Side chains at the interface between a helical minibinder and a bacterial DUF86 domain-containing protein

The surface that the binder covers is mostly helical and mixed in character: positive arginines, a few acidic residues, a small greasy patch, and a polar and aromatic stretch running into a loop. It belongs to a DUF86 domain-containing protein from Bacteria, and the binder is a 68-residue minibinder. No one has measured any of this: the structures, and every verdict on binding, are computed predictions.

Target sequence: MNPEKIQWLRGELVNLESAATHLQFSLERSQQLIHCSTWALEELERLESLTSRFARLADLLIQRVMRLIDELELTPQGTVLDRIQRAEKRGWMAQAGQLVQIRELRNLIAHEYANDKMPEIYRAVVTLTPVLLAAIPQVKQYSNALISRYDAGIV

Starting binder, the first parent sequence: PTLKELIKFLIALIIDFIRTIRSFGKKAAAGEPSEQEPEEFKDDVENDLFDIKLAILKIEKKIKEENQ

Predicted starting complex, target first:
């Protein structure tokens, strides 16, 4: 049994909840801004914060938490597509394709995809943030059940 | 998005893949215990290749559109 990985999952869930709270706040402040085609410097700062927080939450979920859960359940890695489809089966995403979209958007953000395309990035972030945020309670509930089985010594 | 922008994005993803390989290779060459388990390395490689494949498909679609 991997008590260190269970403790690691507990810590990642705290990080996940914090990142989700920050992202939700930024969405609420900034979602109306996507109806404009130009922005003042203050408005750009808000959109950039929203975009950064989206990427951070997506990374925590996809690159750390989902991987850790698969390891704890001794799930064969399989392909990336298999992991994406498991997210739908576990009830974390309504459709597996939404996770592909979130993953692609995170990659665009991380690589500073063309500055003249940033309005399209901001709109995509506003569109996909509710989808990403909706997954978080489901992942937490799933993870808490896993932790509870470990704490009780249940196989 | 232009073909030039799509190719720039593909190049960025390839650089990520090279970094993944170099990071694992440095630890193996140094003879140190790797904090990155072999299964984590395999997963990182699979993720990088998935992203590269999607970027290539978008480039292929763009080329077909411009040839019409």
């Amino acid at each position: 049994m991997n008590p260190e990985k269970i403790q690691w999952l507990r810590g990642e869930l705290v990080n996940l909840e914090s990142a989700a709270t920050h992202l939700q706040f930024s969405l609420e402040r900034s979602q109306q801004l996507i109806h404009c085609s130009t922005w003042a410097l203050e408005e750009l700062e808000r959109l950039e914060s929203l975009t950064s927080r989206f990427a951070r939450l997506a990374d925590l979920l996809i690159q750390r938490v989902m991987r850790l859960i698969d390891e704890l359940e001794l799930t064969p890695q399989g392909t990336v597509l298999d992991r994406i489809q498991r997210a739908e089966k576990r009830g974390w995403m309504a459709q597996a394709g939404q996770l592909v979209q979130i993953r692609e958007l995170r990659n665009l953000i991380a690589h500073e995809y063309a500055n003249d395309k940033m309005p399209e990035i901001y709109r995509a972030v506003v569109t996909l943030t509710p989808v990403l945020l909706a997954a978080i309670p489901q992942v937490k509930q799933y993870s808490n059940a896993l932790i509870s089985r470990y704490d009780a010594g249940i196989v | 998005p232009t073909l030039k922008e799509l190719i720039k994005f593909l190049i960025a993803l390839i650089i990520d893949f090279i970094r993944t390989i170099r990071s694992f290779g440095k630890k193996a060459a140094a003879g140190e215990p790797s904090e990155q388990e072999p299964e984590e390395f395999k997963d990182d490689v699979e993720n990088d290749l998935f992203d590269i494949k999607l970027a290539i498909l978008k480039i292929e679609k763009k080329i077909k559109e411009e040839n019409q």

In the starting model, two binder helices touch the target. Helix 1 sets Phe9 and Ala12 near the target's Asn107, Leu108, His111 and Tyr113, with Asp16 hydrogen bonded to His111. Helix 2 faces the target's Arg67, Val80, Arg83, Ile84, Arg103 and Glu104, using Asp43, Asp44, Asn47, Phe50, Asp51, Leu54 and Lys58. Binder Glu5 and Glu40 sit near the target's Asp116 and Glu71, like charges in both cases.

1. Q: On helix 2, binder Asp44 forms a salt bridge with the target's Arg67. What does the mutation aspartate 44 to glutamate do?
A: The mutant ranks lower than the parent sequence, which stays in place. The model gives no trustworthy placement for Glu44, so the fate of the salt bridge is unknown. The charge is unchanged and the side chain only slightly longer; the contacts don't explain the drop.

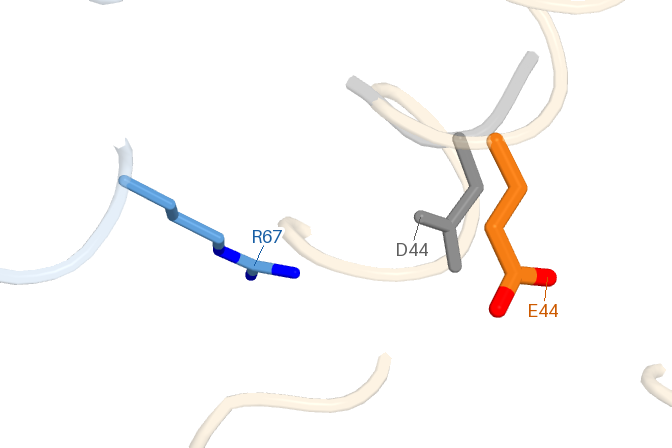
Aspartate 44 to glutamate, with the old side chain in gray, the new one in orange and the target's Arg67 in blue. In every panel, a dashed line is a polar contact in that particular model; the text counts only contacts that most of the models share.

2. Q: Binder Phe9, on helix 1, lies against the target's Asn107, Leu108, His111 and Tyr113. What follows from phenylalanine 9 to tyrosine?
A: Little changes: the mutant is about as likely to bind, by the model, and the parent sequence is kept. Tyr9 gains a hydrogen bond to Asn107 but loses touch with His111. Over on helix 2, Asn47 loses its backbone hydrogen bond to Arg103, and Asn47 and Phe50 no longer pack there. The gain and the losses may roughly cancel.

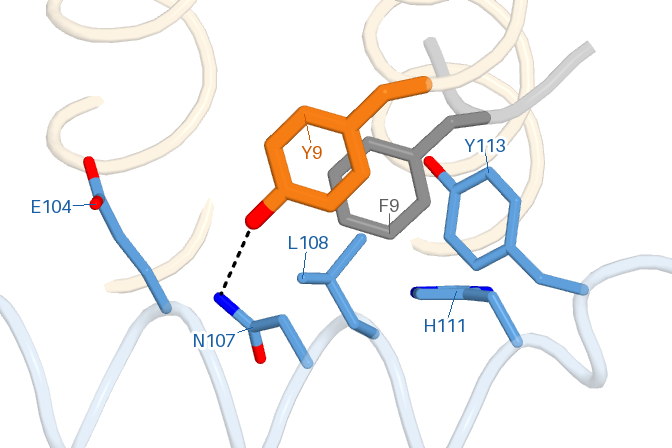
Phenylalanine 9 to tyrosine, beside the target's Glu104, Asn107, Leu108, His111 and Tyr113.

3. Q: Binder Asn47, mid-helix 2, packs against the target's Val80 and Arg103 and hydrogen bonds to Arg103. How does asparagine 47 to tryptophan fare?
A: It ranks higher, and becomes the new parent sequence. Trp47 gives up the hydrogen bonds but covers Ile62, Val80, Ile84 and Arg103. A large aromatic side chain probably suits this greasy patch better than a small polar one. Nearby, binder Glu46 gains a salt bridge with Arg83, while Asp44 loses its own with Arg67.

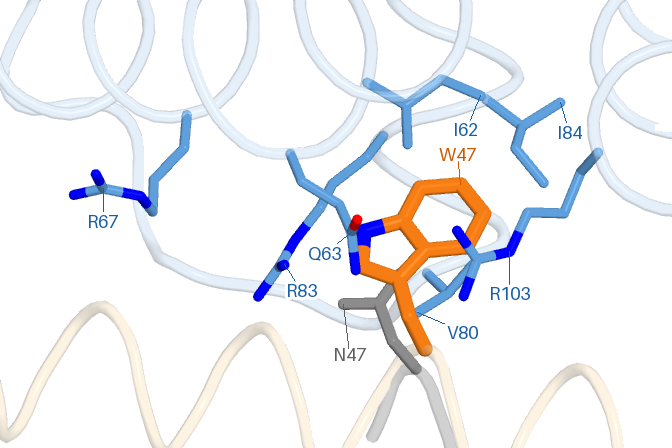
Asparagine 47 to tryptophan, with the target's Ile62, Gln63, Arg67, Val80, Arg83, Ile84 and Arg103.

4. Q: Binder Lys8, on helix 1, makes no lasting contact with the target. What comes of lysine 8 to isoleucine?
A: The mutant ranks level with the parent sequence, which is retained. Ile8 makes no lasting contact either, so there is probably little here to win or lose. The salt bridge from binder Asp44 to Arg67 reappears, without a visible benefit.

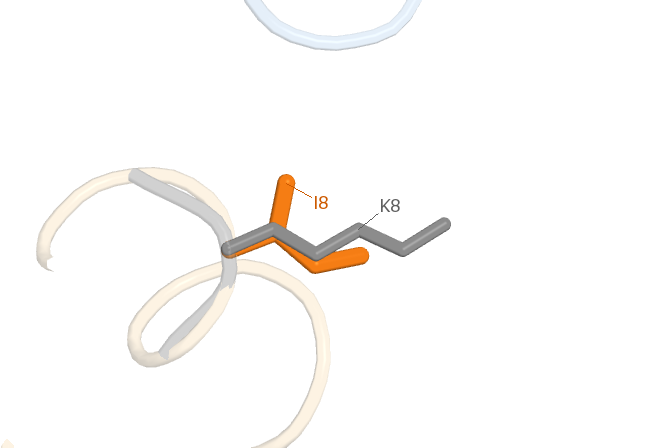
Lysine 8 to isoleucine, with no target residue close enough to be drawn.

5. Q: Binder Glu39, near the start of helix 2, sits close to the target's Glu71, negative beside negative. Does glutamate 39 to serine matter?
A: Hardly, by the model: the ranking is about the same and the parent sequence stands. Ser39 removes the like charge but finds no steady partner on the target. The repulsion was perhaps too weak to count for much.

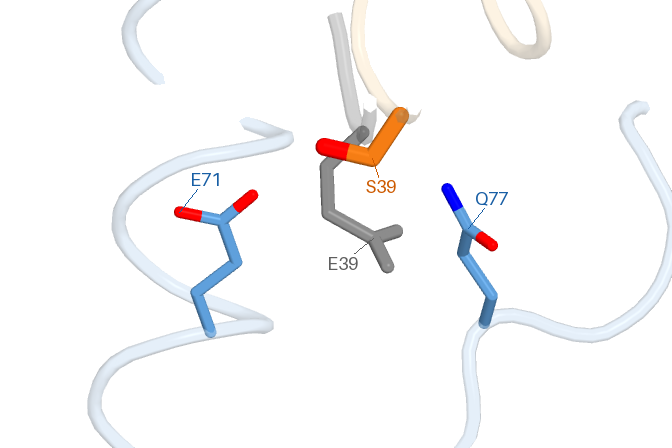
Glutamate 39 to serine, near the target's Glu71 and Gln77.

6. Q: Binder Asp16, on helix 1, hydrogen bonds to the target's His111. What happens with aspartate 16 to tyrosine?
A: The mutant is far less likely to bind, by the model, and is not carried forward. Tyr16 stacks its bulk against His111 in place of the hydrogen bond, and neighboring Ala12 loses its own contact with that histidine. The big ring may simply be too large for this spot.

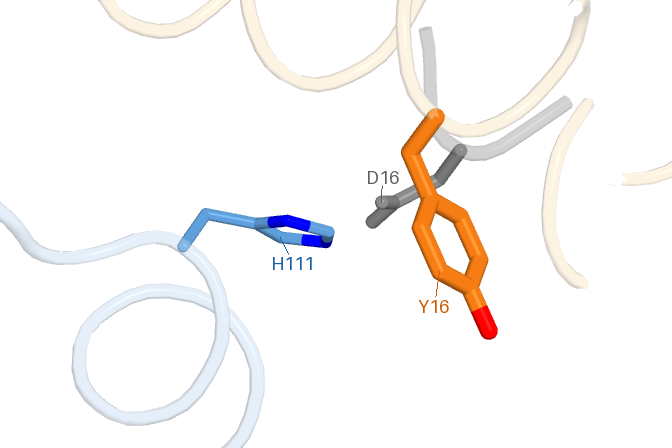
Aspartate 16 to tyrosine, beside the target's His111.

7. Q: Three mutations come together: aspartate 16 to methionine, glutamine 36 to leucine and glutamate 39 to serine. In the parent sequence, Gln36 leans on the target's Trp8. What is the net effect?
A: No real change in rank; the parent sequence remains. Met16 packs against His111 instead of hydrogen bonding, Leu36 loses Trp8, and Ser39 merely grazes Arg67. Binder Asp48 picks up a salt bridge with Arg103, which may offset some of the loss. The separate effects can't be untangled.

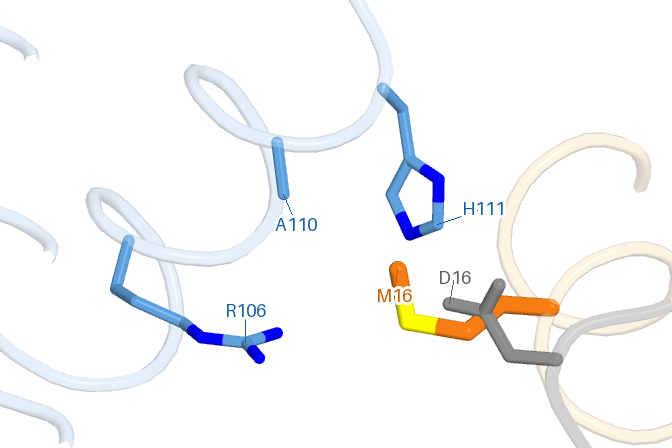
Aspartate 16 to methionine, with the target's Arg106, Ala110 and His111.

8. Q: With Trp47 now in the parent sequence, phenylalanine 9 to tyrosine is tried again. Is the answer different?
A: No, the two are still equally likely to bind, by the model, and Phe9 stays. This time Tyr9 packs only on the target's Asn107 and Leu108, losing His111 and Tyr113 and forming no hydrogen bond. The added hydroxyl seems to be tolerated here rather than needed.

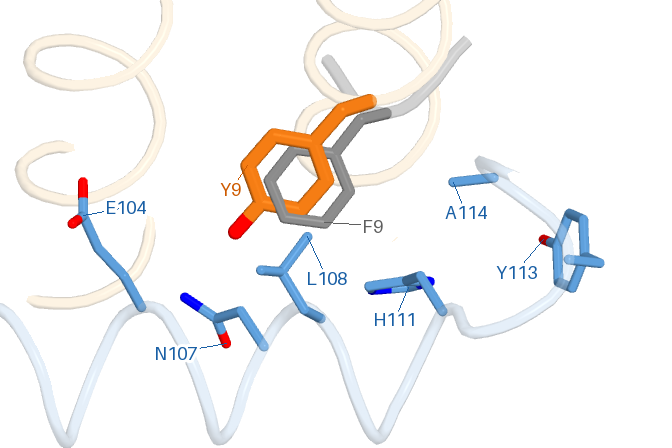
Phenylalanine 9 to tyrosine in the Trp47 background, with the target's Glu104, Asn107, Leu108, His111, Tyr113 and Ala114.

9. Q: Another triple mutant combines glutamate 5 to aspartate, glutamate 39 to methionine and glutamate 46 to glutamine. Where does it rank?
A: About even with the parent sequence, which is kept. Asp5 shifts from the target's Asp116 to pack on Tyr113, and Met39 packs on Glu71. Gln46 holds Arg83 by a hydrogen bond instead of a salt bridge, while Asp44 regains its salt bridge with Arg67. Contacts are mostly exchanged, not added, which may be why the rank holds.

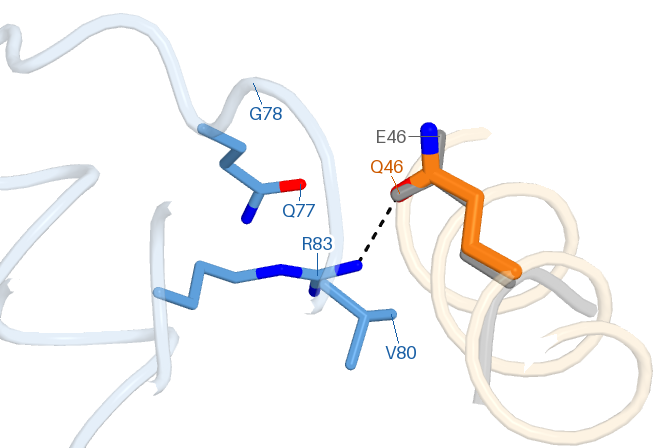
Glutamate 46 to glutamine, near the target's Gln77, Gly78, Val80 and Arg83.

10. Q: Toward the end of helix 2, binder Asp51 pairs with the target's Arg103 and hydrogen bonds to Asn107, Leu54 packs on Glu104, and Lys58 pairs with Glu104. What do aspartate 51 to glutamine, leucine 54 to tyrosine and lysine 58 to histidine do together?
A: The mutant ranks far lower, so the parent sequence is unchanged. The binder settles in a different pose: Tyr54 packs on Trp8 and its side chain hydrogen bonds to the backbone of the target's Glu4, while Gln51 and His58 make only glancing contacts. Losing two salt bridges may have weakened the original placement, though no single mutation can be blamed.

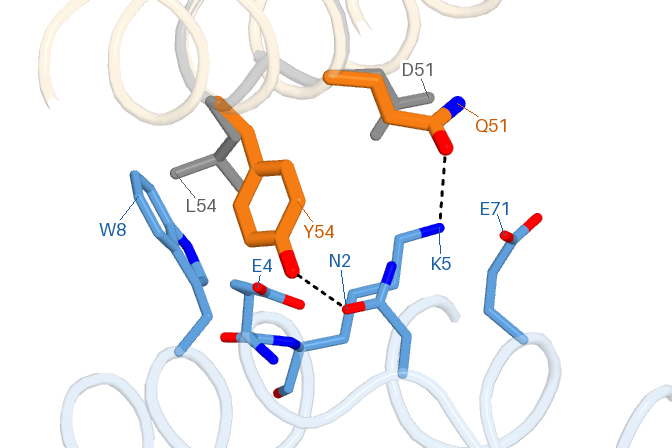
Leucine 54 to tyrosine and aspartate 51 to glutamine, with the old binder laid onto the new pose and the target's Asn2, Glu4, Lys5, Trp8 and Glu71 drawn.

11. Q: Next come glutamate 40 to aspartate, aspartate 43 to serine and tryptophan 47 to methionine, all on helix 2. What is the verdict?
A: Much less likely to bind, by the model; the parent sequence holds. Asp40 gains a salt bridge with Arg67, but Ser43 barely reaches Arg67 and Arg83, where Asp43 made salt bridges with both. Met47 loses Ile62 and Ile84, and Glu46 loses Arg83. Smaller side chains at 43 and 47 may leave too little contact, but the shares are unknown.

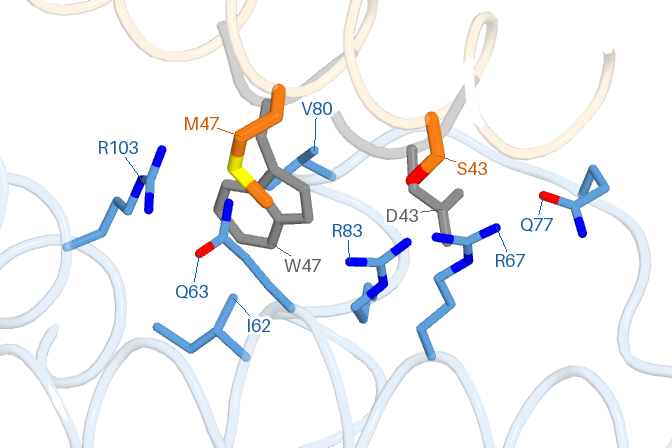
Tryptophan 47 to methionine and aspartate 43 to serine, with the target's Ile62, Gln63, Arg67, Gln77, Val80, Arg83 and Arg103.

12. Q: Binder Glu46 forms a salt bridge with the target's Arg83 from within helix 2. What does glutamate 46 to proline bring?
A: A far lower rank, and no change of parent sequence. The model can't place Pro46 reliably, so its contacts go unread. Proline tends to disrupt a helix and has no charge to offer Arg83; either could be behind the fall.

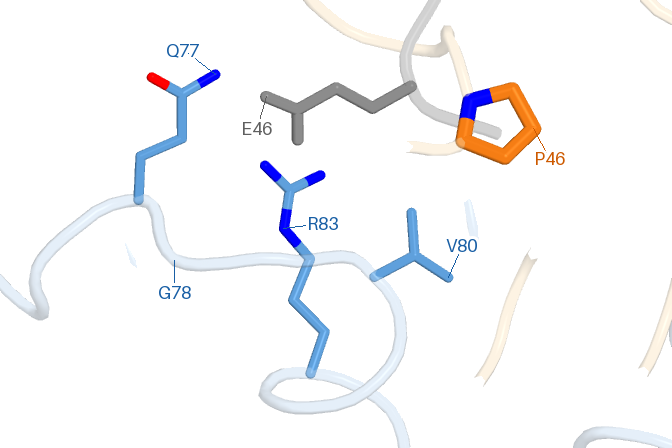
Glutamate 46 to proline, laid onto the earlier design's pose, with the target's Gln77, Gly78, Val80 and Arg83.

13. Q: Binder Glu40 packs on the target's Arg67. How does glutamate 40 to aspartate score when made alone?
A: Neither higher nor lower to any real degree, and the parent sequence stays. Asp40 forms a salt bridge with Arg67, but Asp43 loses its own to the same arginine. One acid probably replaces the other, with little net gain.

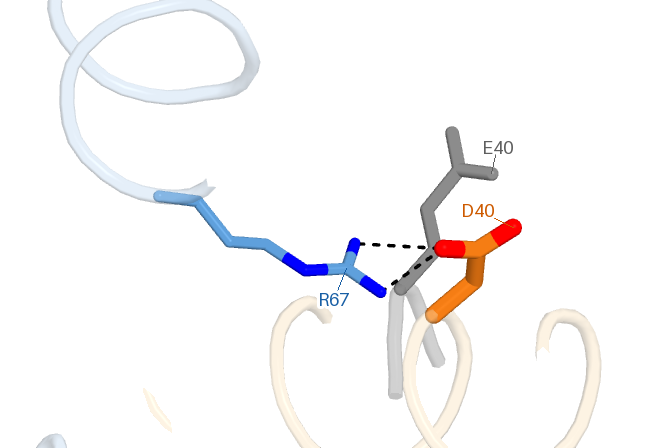
Glutamate 40 to aspartate, beside the target's Arg67.

14. Q: Binder Glu5, near the start of helix 1, lies close to the target's Asp116. Does glutamate 5 to tyrosine, which removes the like charge, pay off?
A: On the contrary, the mutant ranks far lower, and Glu5 is kept. Tyr5 has no dependable position in the model, so there are no new contacts to compare. Relief from repulsion would suggest a gain; the contacts give no reason for the opposite.

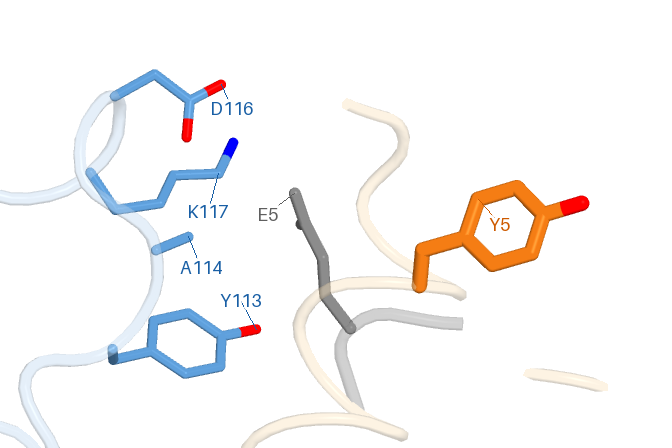
Glutamate 5 to tyrosine, laid onto the earlier design's pose, with the target's Tyr113, Ala114, Asp116 and Lys117.

15. Q: Binder Asp43 makes salt bridges with the target's Arg67 and Arg83. What if aspartate 43 becomes asparagine?
A: The mutant is more likely to bind, by the model, and is the new parent sequence. Asn43 hydrogen bonds to Gln63 and Arg83 and still packs on Arg67. A neutral amide may suit this mixed polar corner, although the lost salt bridges would ordinarily count against it. Phe9 also loses His111, and Glu40 loses Arg67.

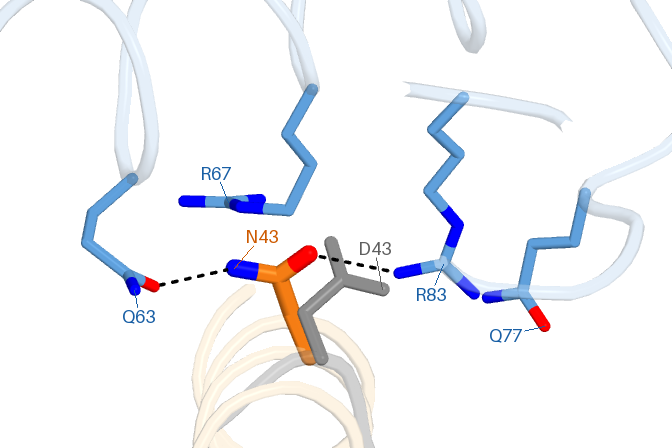
Aspartate 43 to asparagine, with the target's Gln63, Arg67, Gln77 and Arg83.

16. Q: On helix 1, phenylalanine 9 to leucine, alanine 12 to glycine and aspartate 16 to asparagine are combined. What results?
A: A lower rank; the parent sequence is retained. Leu9 touches the target's Asn107 and His111 but leaves Leu108 and Tyr113, while Gly12 and Asn16 only brush His111. New contacts by Glu5 on Lys117, Leu13 on His111 and Asp51 on Asn107 don't make up for it. Less side chain at 9 and 12 may be part of the cause.

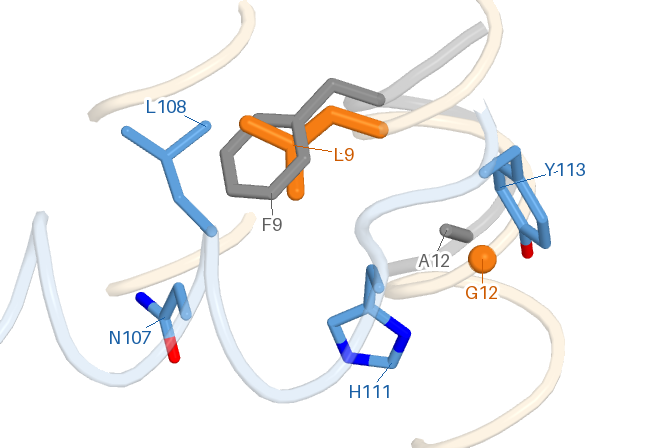
Phenylalanine 9 to leucine and alanine 12 to glycine, with the target's Asn107, Leu108, His111 and Tyr113.

17. Q: What about glutamate 39 to asparagine, asparagine 43 to serine and lysine 58 to tyrosine? In the parent sequence, Glu39 pairs with the target's Lys5 and Lys58 with Glu104.
A: This mutant falls a long way in the ranking and is dropped. None of the three new side chains has a reliable placement. Two charged partners and the amide of Asn43 are gone at once, which may be costly, but the blame can't be divided.

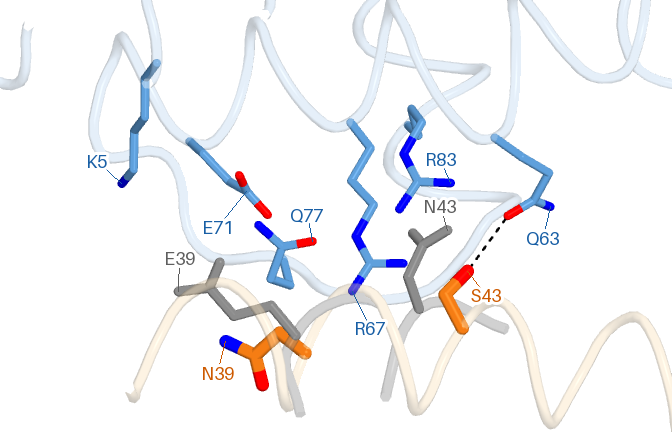
Asparagine 43 to serine and glutamate 39 to asparagine, with the target's Lys5, Gln63, Arg67, Glu71, Gln77 and Arg83.

18. Q: Finally in this set, phenylalanine 9 to tyrosine joins aspartate 16 to glutamine and aspartate 48 to methionine, whose aspartate only skims the target's Arg103. How does the trio do?
A: It ranks higher and replaces the parent sequence. Tyr9 hydrogen bonds to Asn107 while keeping its packing on Asn107, Leu108 and Tyr113; Gln16 packs on His111 rather than hydrogen bonding to it; Met48 still only skims Arg103. Better polar and packing contacts on helix 1 may contribute, but the gain belongs to the trio, not to any one member.

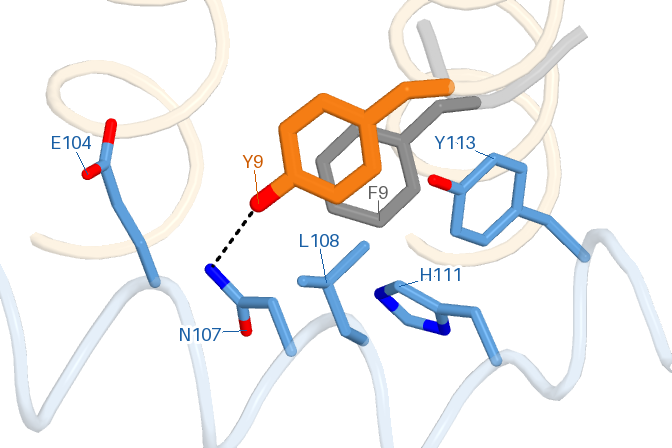
Phenylalanine 9 to tyrosine, with the target's Glu104, Asn107, Leu108, His111 and Tyr113.

This last mutant is the best design overall, and the model ranks it far above the start. It carries Tyr9, Gln16, Asn43, Trp47 and Met48.

Final binder: PTLKELIKYLIALIIQFIRTIRSFGKKAAAGEPSEQEPEEFKNDVEWMLFDIKLAILKIEKKIKEENQ

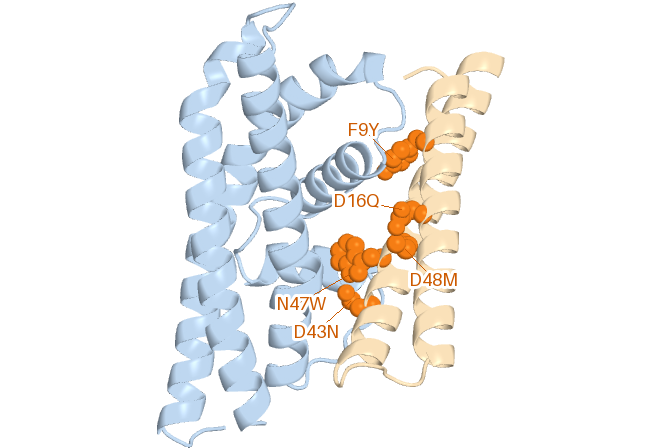
The whole final complex, with the target in pale blue, the binder in pale orange and the side chains that differ from the start as orange spheres.

What does this target want from a binder? The predictions favor a large aromatic at 47, over the target's Ile62, Val80, Ile84 and Arg103, and asparagine at 43, near Gln63, Arg67 and Arg83. Serine at 43 appears only in mutants that fall far, always with other mutations. Position 9 accepts phenylalanine or tyrosine about equally when changed alone; leucine is doubtful. At 16, tyrosine is best avoided, while glutamine is promising but untested alone.

Keep Asp51, Leu54 and Lys58 near Arg103 and Glu104: replacing them together is predicted to be very harmful, though their separate weights are unknown. At 46, a side chain that can hold Arg83 looks sensible, and proline should be avoided. Tyrosine at 5 and glutamate at 44 are also disfavored, for reasons the contacts don't show. Positions 8, 39 and 40 tolerate the single mutations tried, so they offer room for change but little predicted gain.